# Fitting a nanobody to the sheet and helices of a GIY-YIG domain

This site poses a mixed chemical problem: a binder has to cover greasy side chains on a β-sheet while accommodating exposed backbone groups and several arginines, all of which are costly to take out of water without a partner. The target is a GIY-YIG domain-containing protein from Candidatus Pacearchaeota, and the binder is a nanobody. All structures and binding effects here come from computation, not experiment.

Target sequence: MAWGRKKSGSVYFLRSTRANGAKQTYTGSTTRSVSTRLGEHKKSIGTKKSWVGRGTGVRLIGSFPSKNPRKAEATIKMRRRERFGY

Starting nanobody: QVQLQESGGGLVQPGGSLRLSCAASGRTIIDDFVSWFRQAPGKEREFVAVALPSGFGTFYADSVQGRFTVSRDDAKNTVYLQMNSLKPEDTAVYYCAITLPGGNVLNADYWGQGTQVTVSS

This is the structural model for those sequences.
């Protein structure tokens, strides 16, 4: 099954400080280490190239491993929107 | 000293419902990940659900999605697992666990003693 290939990884959660000072949760996934991906997010701070990059800071809230991290990320985002509207 | 006490387990028929509670003491859990795991006889412990820090959402294992709801009551320092439409394969000891901020949910920092849930026809 080449279509929609699955690869193990992690789902992770960041707290982003937005340009206006508000705190918002960012949900992401990665097939690399969470620490590597977090480093990329931190380097992006102050850029206009990504949602995290348009903020002023990030910190890791937590993570968990997943056999299908992209599906897990999408599911978490969908349920958050259903429950809280964001 | 952090302690977690699960309660609410018991015997229920298939299709029934139970509500588990996890009361925490020794720390305020509003900023923690609070998770439920379960372990059936002869099987490895498996993730069931997690309450993210207050106001940020929840996540469920595929096998319980749509049947189970995790919630928190931060004023009581307690997390709940509402289990509906129970099936025999939900039979297990259910554990709650705390992961401190910055941690990996599956490598939790504190664990409860567990409460038995038995679903039998």
């Amino acid at each position: 099954m080449a279509w929609g290939r699955k690869k193990s990884g992690s789902v992770y959660f960041l707290r982003s400080t937005r340009a206006n000072g508000a705190k918002q949760t960012y949900t992401g996934s990665t097939t690399r280490s969470v620490s590597t991906r977090l480093g990329e997010h931190k380097k992006s701070i102050g850029t206009k190239k990504s949602w995290v990059g348009r903020g002023t800071g990030v910190r890791l809230i937590g993570s968990f491993p997943s056999k299908n991290p992209r599906k897990a990320e999408a599911t978490i985002k969908m349920r958050r929107r259903e429950r809280f509207g964001y | 000293q952090v302690q977690l006490q699960e309660s609410g387990g018991g015997l229920v028929q298939p299709g029934g419902s139970l509500r588990l509670s996890c009361a925490a003491s020794g720390r305020t859990i509003i900023d923690d990940f609070v998770s439920w795991f379960r372990q059936a006889p002869g099987k490895e412990r498996e993730f069931v659900a997690v309450a993210l820090p207050s106001g940020f959402g929840t996540f469920y294992a595929d096998s319980v999605q749509g049947r189970f709801t995790v919630s928190r009551d931060d004023a009581k320092n307690t997390v709940y697992l509402q289990m509906n439409s129970l099936k025999p394969e939900d039979t297990a000891v259910y554990y709650c666990a705390i992961t401190l901020p910055g941690g990996n949910v599956l490598n939790a920092d504190y664990w409860g003693q567990g409460t038995q849930v038995t679903v039998s026809s």

Numbering runs sequentially along each chain, with no antibody scheme. Each trial mutates the working design, meaning the best nanobody so far.

At the start, CDR3 makes backbone hydrogen bonds with target Ile61 and Ser63. CDR1 and CDR2 cover the sheet around target Phe13, and CDR2 also reaches the helical region.

## The CDR3 strand pairing and the sheet face

With Val105Asn, the complex is predicted to be more loosely bound. Binder Val105 pairs its backbone with target Ser63 and rests against target Phe64, whereas the variant has no reliable pose. A polar amide is probably a poor partner for that aromatic ring.

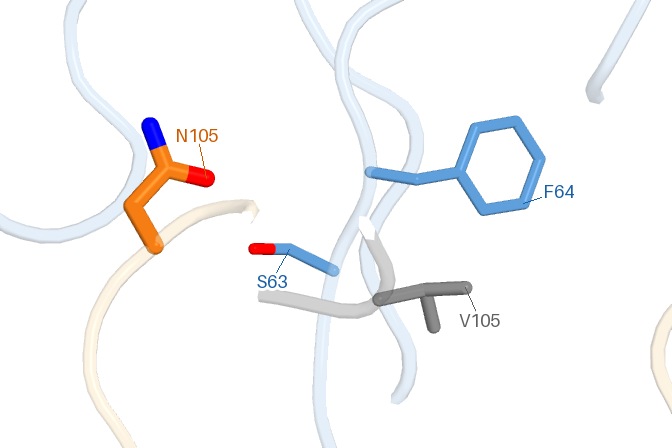
Val105Asn laid onto the earlier pose, with the old side chain gray, the new one orange, and target Ser63 and Phe64 blue. Only one of the repeated predictions is pictured each time, with dashes for its possible hydrogen bonds; only those that persist from model to model count as bonds in the text.

Owing to Phe33Met, Pro101Leu and Leu106Ile, the modelled complex weakens. Binder Phe33 covers target Phe13, Ile61 and Gly62, while binder Pro101 grazes target Ile61 and binder Leu106 meets target Pro65. The variant cannot be placed with confidence, and no one mutation can be blamed.

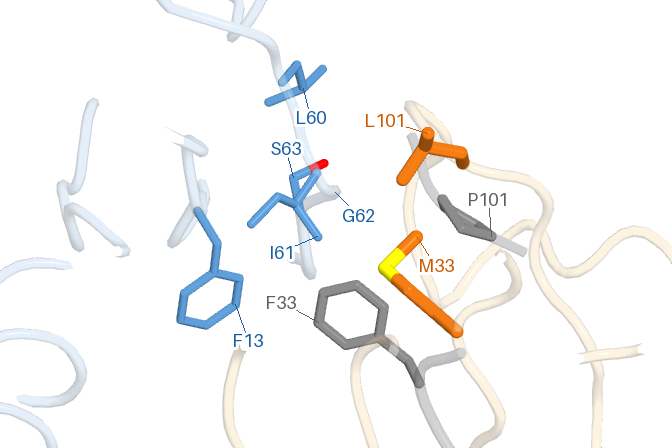
Phe33Met and Pro101Leu near target Phe13 and Leu60 through Ser63.

Here Ile30Ser is examined. Predicted binding is essentially unaffected. Neither side chain at this CDR1 position keeps a steady contact with the target, which likely explains the indifference. The working design is still the starting sequence.

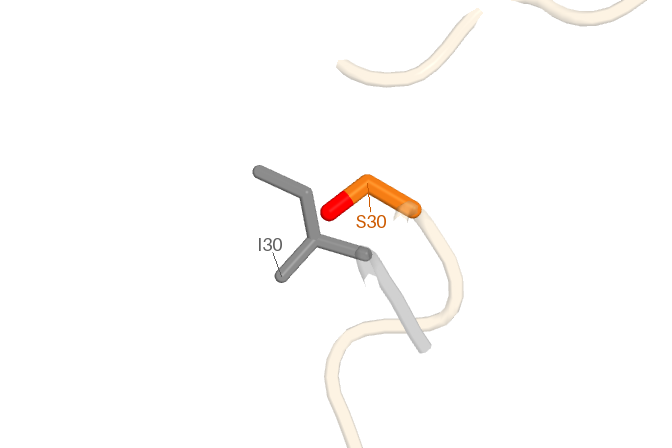
Ile30Ser, with no target residue close enough to draw.

If we introduce Phe56Ser, we see looser predicted binding. This CDR2 ring lies against target Arg15 and Thr25, and with serine no dependable pose emerges. A small hydroxyl side chain presumably leaves too much of that surface uncovered.

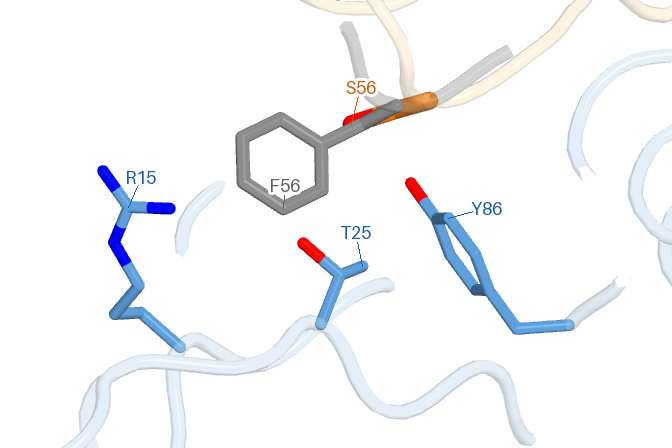
Phe56Ser beside target Arg15, Thr25 and Tyr86.

With Phe33Leu, the modelled complex seems more tightly bound. Leucine keeps target Ile61 and Gly62 but lets go of Phe13. Elsewhere, binder Phe47 and Leu106 gain contact with target Phe64, while binder Gly55 loses its hydrogen bond to target Tyr86. The smaller hydrophobe may let the nanobody settle more snugly. Leu33 joins the working design.

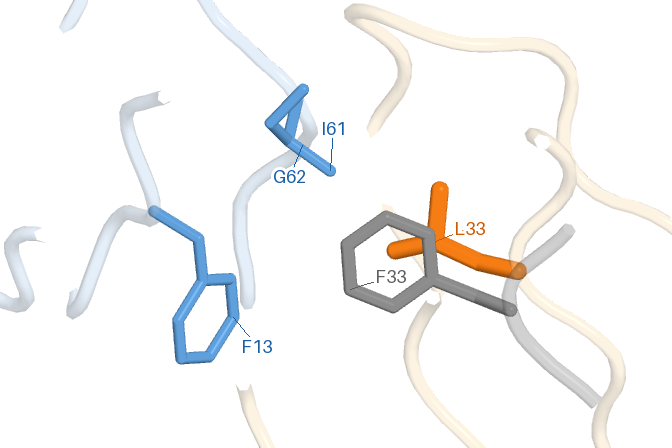
Phe33Leu with target Phe13, Ile61 and Gly62.

Owing to Gly55Arg, Pro101Ala and Gly103Ser, the complex is expected to weaken. Binder Ser103 keeps the backbone bond to target Ser63, and the other two positions still make only glancing contacts, so the contacts do not explain the result. One possibility is repulsion between the new arginine and target Arg80.

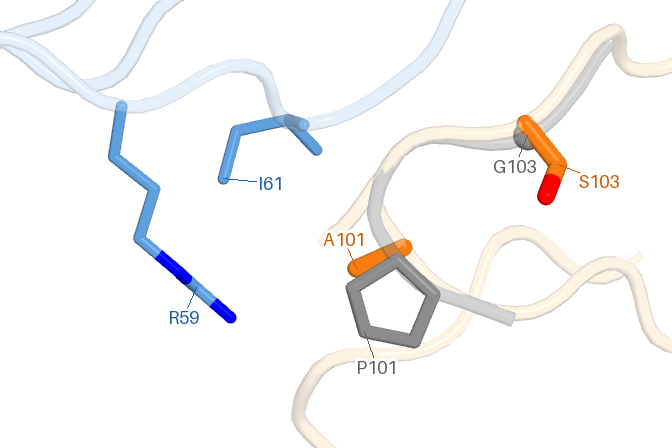
Gly103Ser and Pro101Ala near target Arg59 and Ile61.

Here Gly55Tyr, Val105Met and Leu106Phe are examined together. Predicted binding is greatly diminished, and no trustworthy pose remains. Binder Val105 and Leu106 cover target Phe64 and Pro65 between them, while binder Gly55 skims target Thr25, Arg80 and Tyr86. All three replacements are larger, so crowding is plausible.

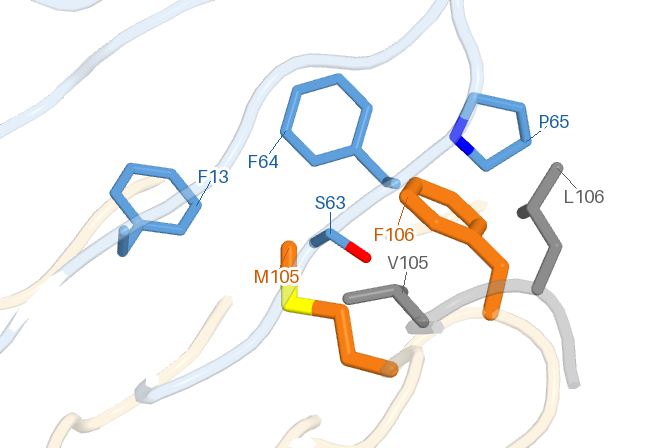
Val105Met and Leu106Phe with target Phe13, Ser63, Phe64 and Pro65.

If we introduce Phe56Leu, the prediction is much looser binding. In the working design, this ring spans target Phe13, Leu14, Arg15, Thr25 and Ile61. The leucine variant has no well-defined pose, suggesting that with these loop neighbours, hydrophobicity cannot substitute for the ring's reach.

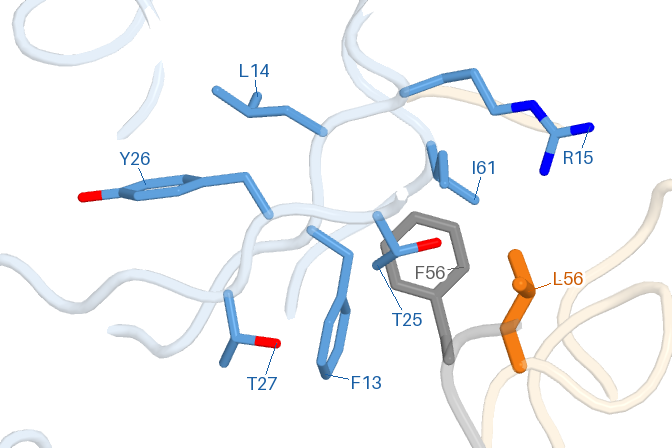
Phe56Leu among target Phe13, Leu14, Arg15, Thr25 and Ile61.

With Ser54Trp, Gly102Phe and Gly103Gln, the computed complex seems far more loosely bound. The backbone of binder Ser54 bonds to target Arg15, and the two glycines pair with target Ile61 and Ser63. The variant's placement is uncertain. Large side chains may obstruct these close backbone approaches, though the trial cannot say which matters most.

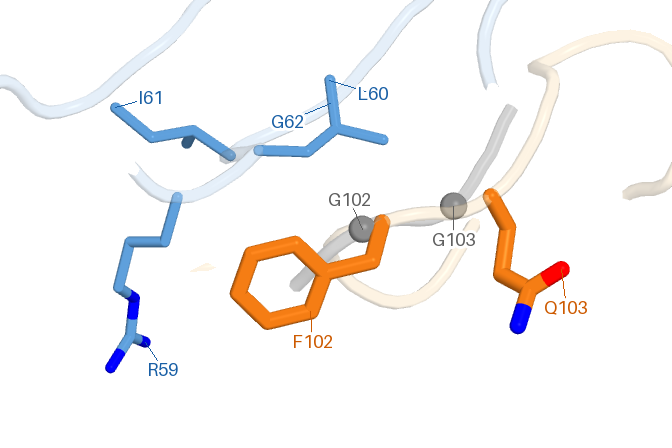
Gly102Phe and Gly103Gln along target Arg59 through Gly62.

## The helical flank and the patch at target Phe64

Owing to Thr58Glu, the predicted complex strengthens. Threonine only brushes target Arg83, whereas the longer, negatively charged glutamate forms a salt bridge with it. Binder Gly55 also regains its backbone bond to target Tyr86. An acid appears to suit this arginine-rich helical stretch, and Glu58 is carried forward.

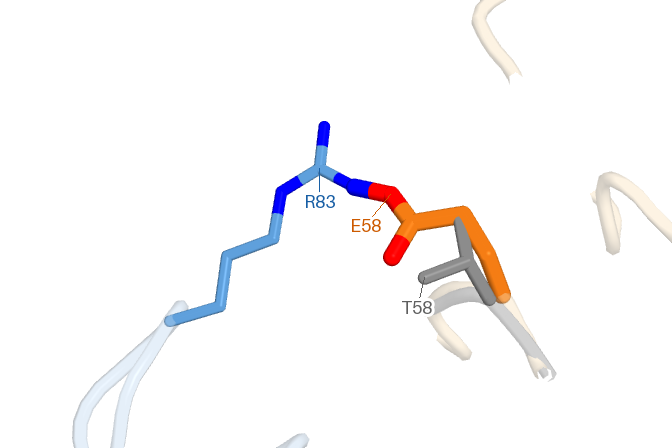
Thr58Glu beside target Arg83.

Here Leu106Tyr is examined. Modelled binding is diminished by it. Leucine touches both target Phe64 and Pro65, but tyrosine retains only Pro65, and binder Asn104 loses its own contact with that proline. The longer, flat side chain seems to fit this patch less well.

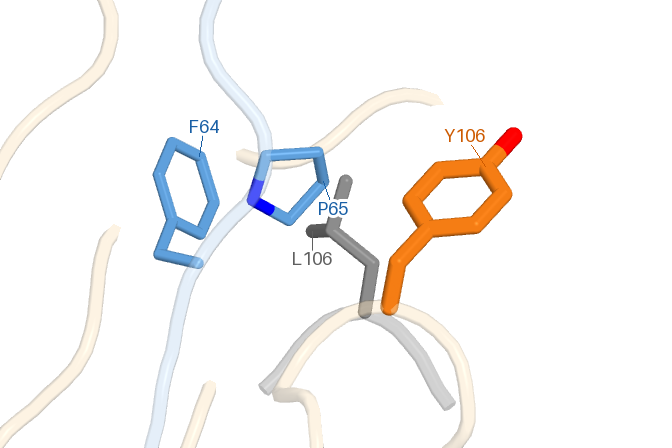
Leu106Tyr with target Phe64 and Pro65.

## CDR2 across the sheet, CDR3 along its edge

If we introduce Gly55Trp, Gly102Leu and Val105Arg, we see much looser computed binding. The pose shifts. Tryptophan leans on target Thr25 in place of the bond to Tyr86, leucine has no stable contact where glycine paired with target Ile61, and arginine leaves target Ser63 and Phe64 for a backbone bond to Ser35. New contacts, such as binder Phe37 on target Pro65, apparently cannot repay the disrupted strand pairing.

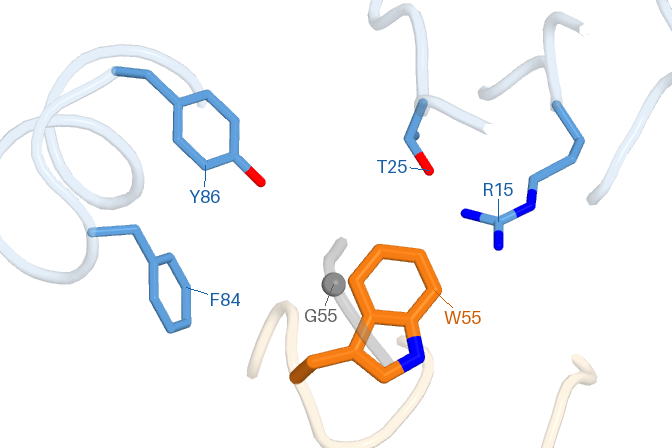
Gly55Trp near target Arg15, Thr25, Phe84 and Tyr86.

With Leu52Tyr, Pro53Tyr and Asn104Gly, the complex is predicted to be far more loosely bound. The original residues sit against target Phe13, Ile61 and Pro65, respectively, and the variant finds no convincing pose. The tyrosines may overfill the space above the sheet, or the glycine may cost packing and loop rigidity.

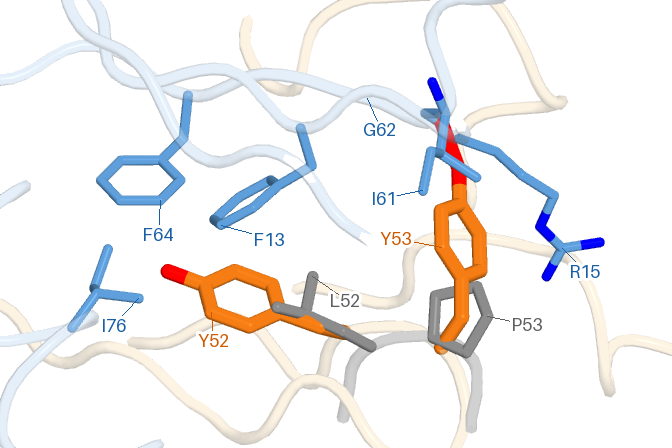
Leu52Tyr and Pro53Tyr with target Phe13, Arg15, Ile61 and Phe64.

Owing to Phe56Leu, now tried with Glu58 present, the modelled complex weakens sharply. Leucine keeps target Thr25 and Ile61 and adds a backbone bond to Thr25, but gives up Phe13, Leu14 and Arg15. Binder Ser54 and Gly55 also lose their bonds to target Arg15 and Tyr86, so the ring may be bracing this version of the loop.

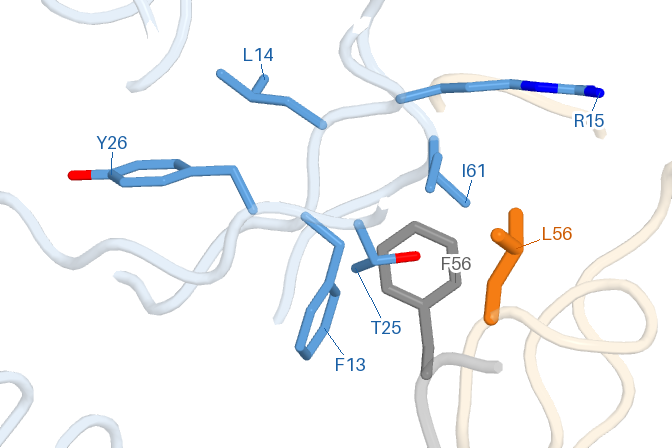
Phe56Leu with target Phe13 through Arg15, Thr25, Tyr26 and Ile61.

Here Gly102Val is examined. Expected binding is greatly reduced. Valine preserves the backbone bond to target Ile61 and even adds contact with target Leu60, yet binder Ser54 loses its bond to target Arg15. The local contacts do not account for so large a drop. Perhaps a β-branched residue strains a conformation that glycine adopts easily.

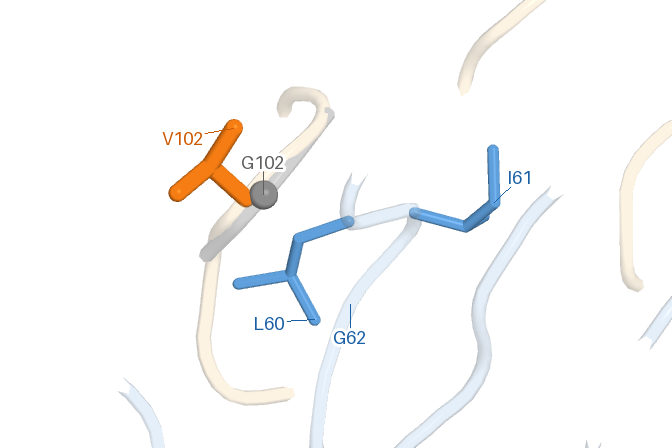
Gly102Val beside target Leu60, Ile61 and Gly62.

If we introduce Phe56Val, Gly102Arg and Leu106Ile, predicted binding becomes much looser. Valine misses target Leu14 and Arg15, and isoleucine misses target Phe64, as does binder Phe47. Arginine keeps the strand pairing and touches target Leu60, but the CDR2 backbone bonds to target Arg15 and Tyr86 disappear. Several losses probably add up.

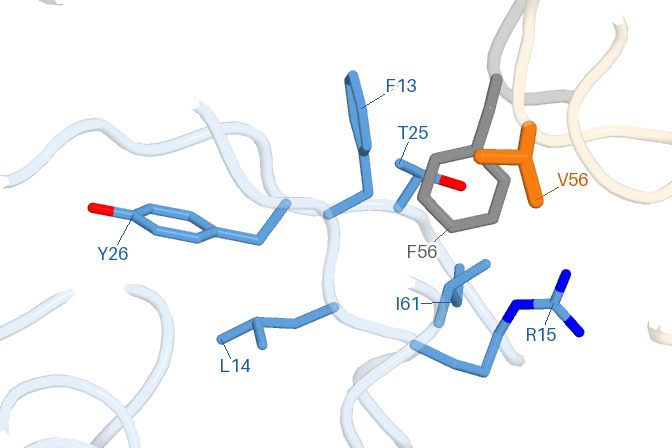
Phe56Val among target Phe13, Leu14, Arg15, Thr25 and Ile61.

With Ser54Tyr, Gly55Asp and Phe56Leu, the modelled complex seems far more tightly bound. Where serine offered a backbone bond, binder Tyr54 hydrogen-bonds to target Arg15 and lies against Arg15, Thr25 and Ile61. Binder Asp55 replaces glycine's backbone bond to target Tyr86 with hydrogen bonds to Thr25 and Tyr86, and nestles against Phe84 and Tyr86. Binder Leu56 covers target Phe13, Thr25 and Ile61, and binder Phe59 gains target Ala72.

Phe56Leu alone is strongly unfavorable in both of its trials, so context matters. Tyrosine may take over the aromatic cover of target Arg15 while aspartate anchors the loop, but their shares are not isolated. All three mutations enter the working design.

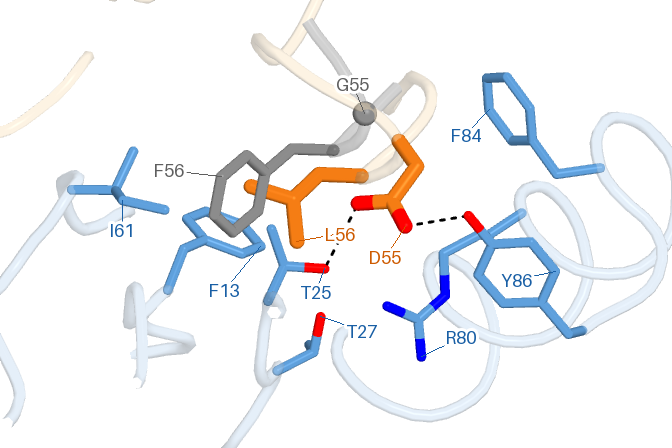
Phe56Leu and Gly55Asp with target Phe13, Thr25, Ile61, Arg80, Phe84 and Tyr86.

Owing to Leu33Lys, Leu56Ser and Gly103Ile, the complex is predicted to weaken greatly. Both leucines help cover target Ile61, and the glycine pairs with target Ser63. The variant has no reliable pose. Putting a charge and a hydroxyl on a greasy surface is a likely cause, as is added bulk at the strand edge. None of these mutations is kept.

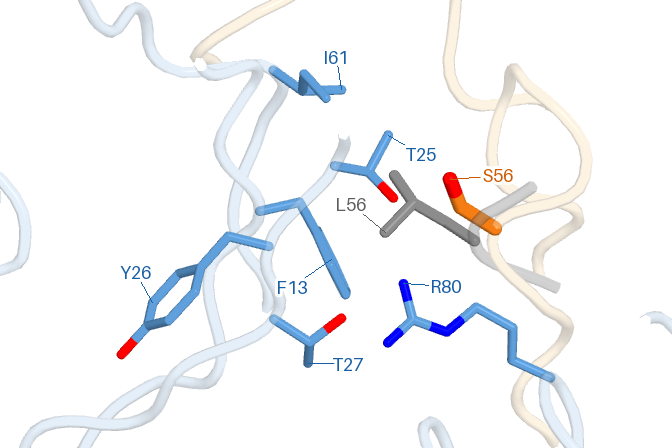
Leu56Ser laid onto the earlier pose, near target Phe13, Thr25, Thr27 and Ile61.

## The whole interface

The best design overall carries Phe33Leu, Ser54Tyr, Gly55Asp, Phe56Leu and Thr58Glu. It is predicted to bind far better than the starting nanobody, with a confidently modelled interface.

Final nanobody: QVQLQESGGGLVQPGGSLRLSCAASGRTIIDDLVSWFRQAPGKEREFVAVALPYDLGEFYADSVQGRFTVSRDDAKNTVYLQMNSLKPEDTAVYYCAITLPGGNVLNADYWGQGTQVTVSS

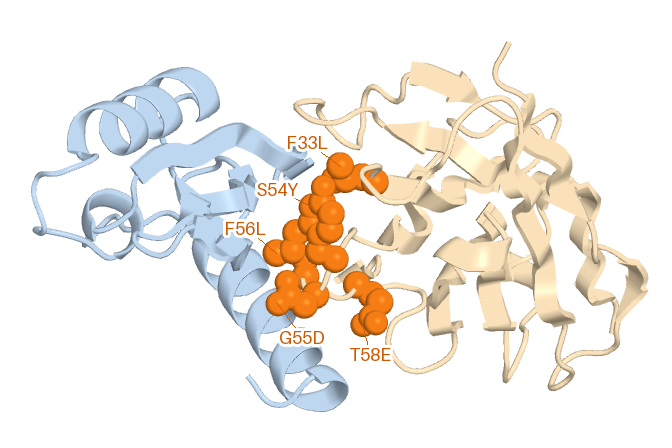
The final complex, with the target pale blue, the binder pale orange and side chains that differ from the start as orange spheres.

The predictions favor a CDR3 that pairs its backbone with target Ile61 and Ser63, with glycines at binder positions 102 and 103. The evidence is clearest at 102, which is also mutated alone. Next to them, binder Val105 and Leu106 supply aliphatic cover for target Phe64 and Pro65.

On the sheet face, they favor moderate hydrophobes, namely binder Leu33, Leu52 and Pro53, over target Phe13 and Ile61. They also appear to favor an aromatic ring against target Arg15, supplied by binder Phe56 or, better, by Tyr54 in combination with Asp55 and Leu56. Toward the helical flank, an acid at binder position 58 complements target Arg83.

The changes to avoid are polar replacements at binder positions 56 and 105, extra bulk along the CDR3 pairing, and shrinking binder Phe56 without reworking its neighbours.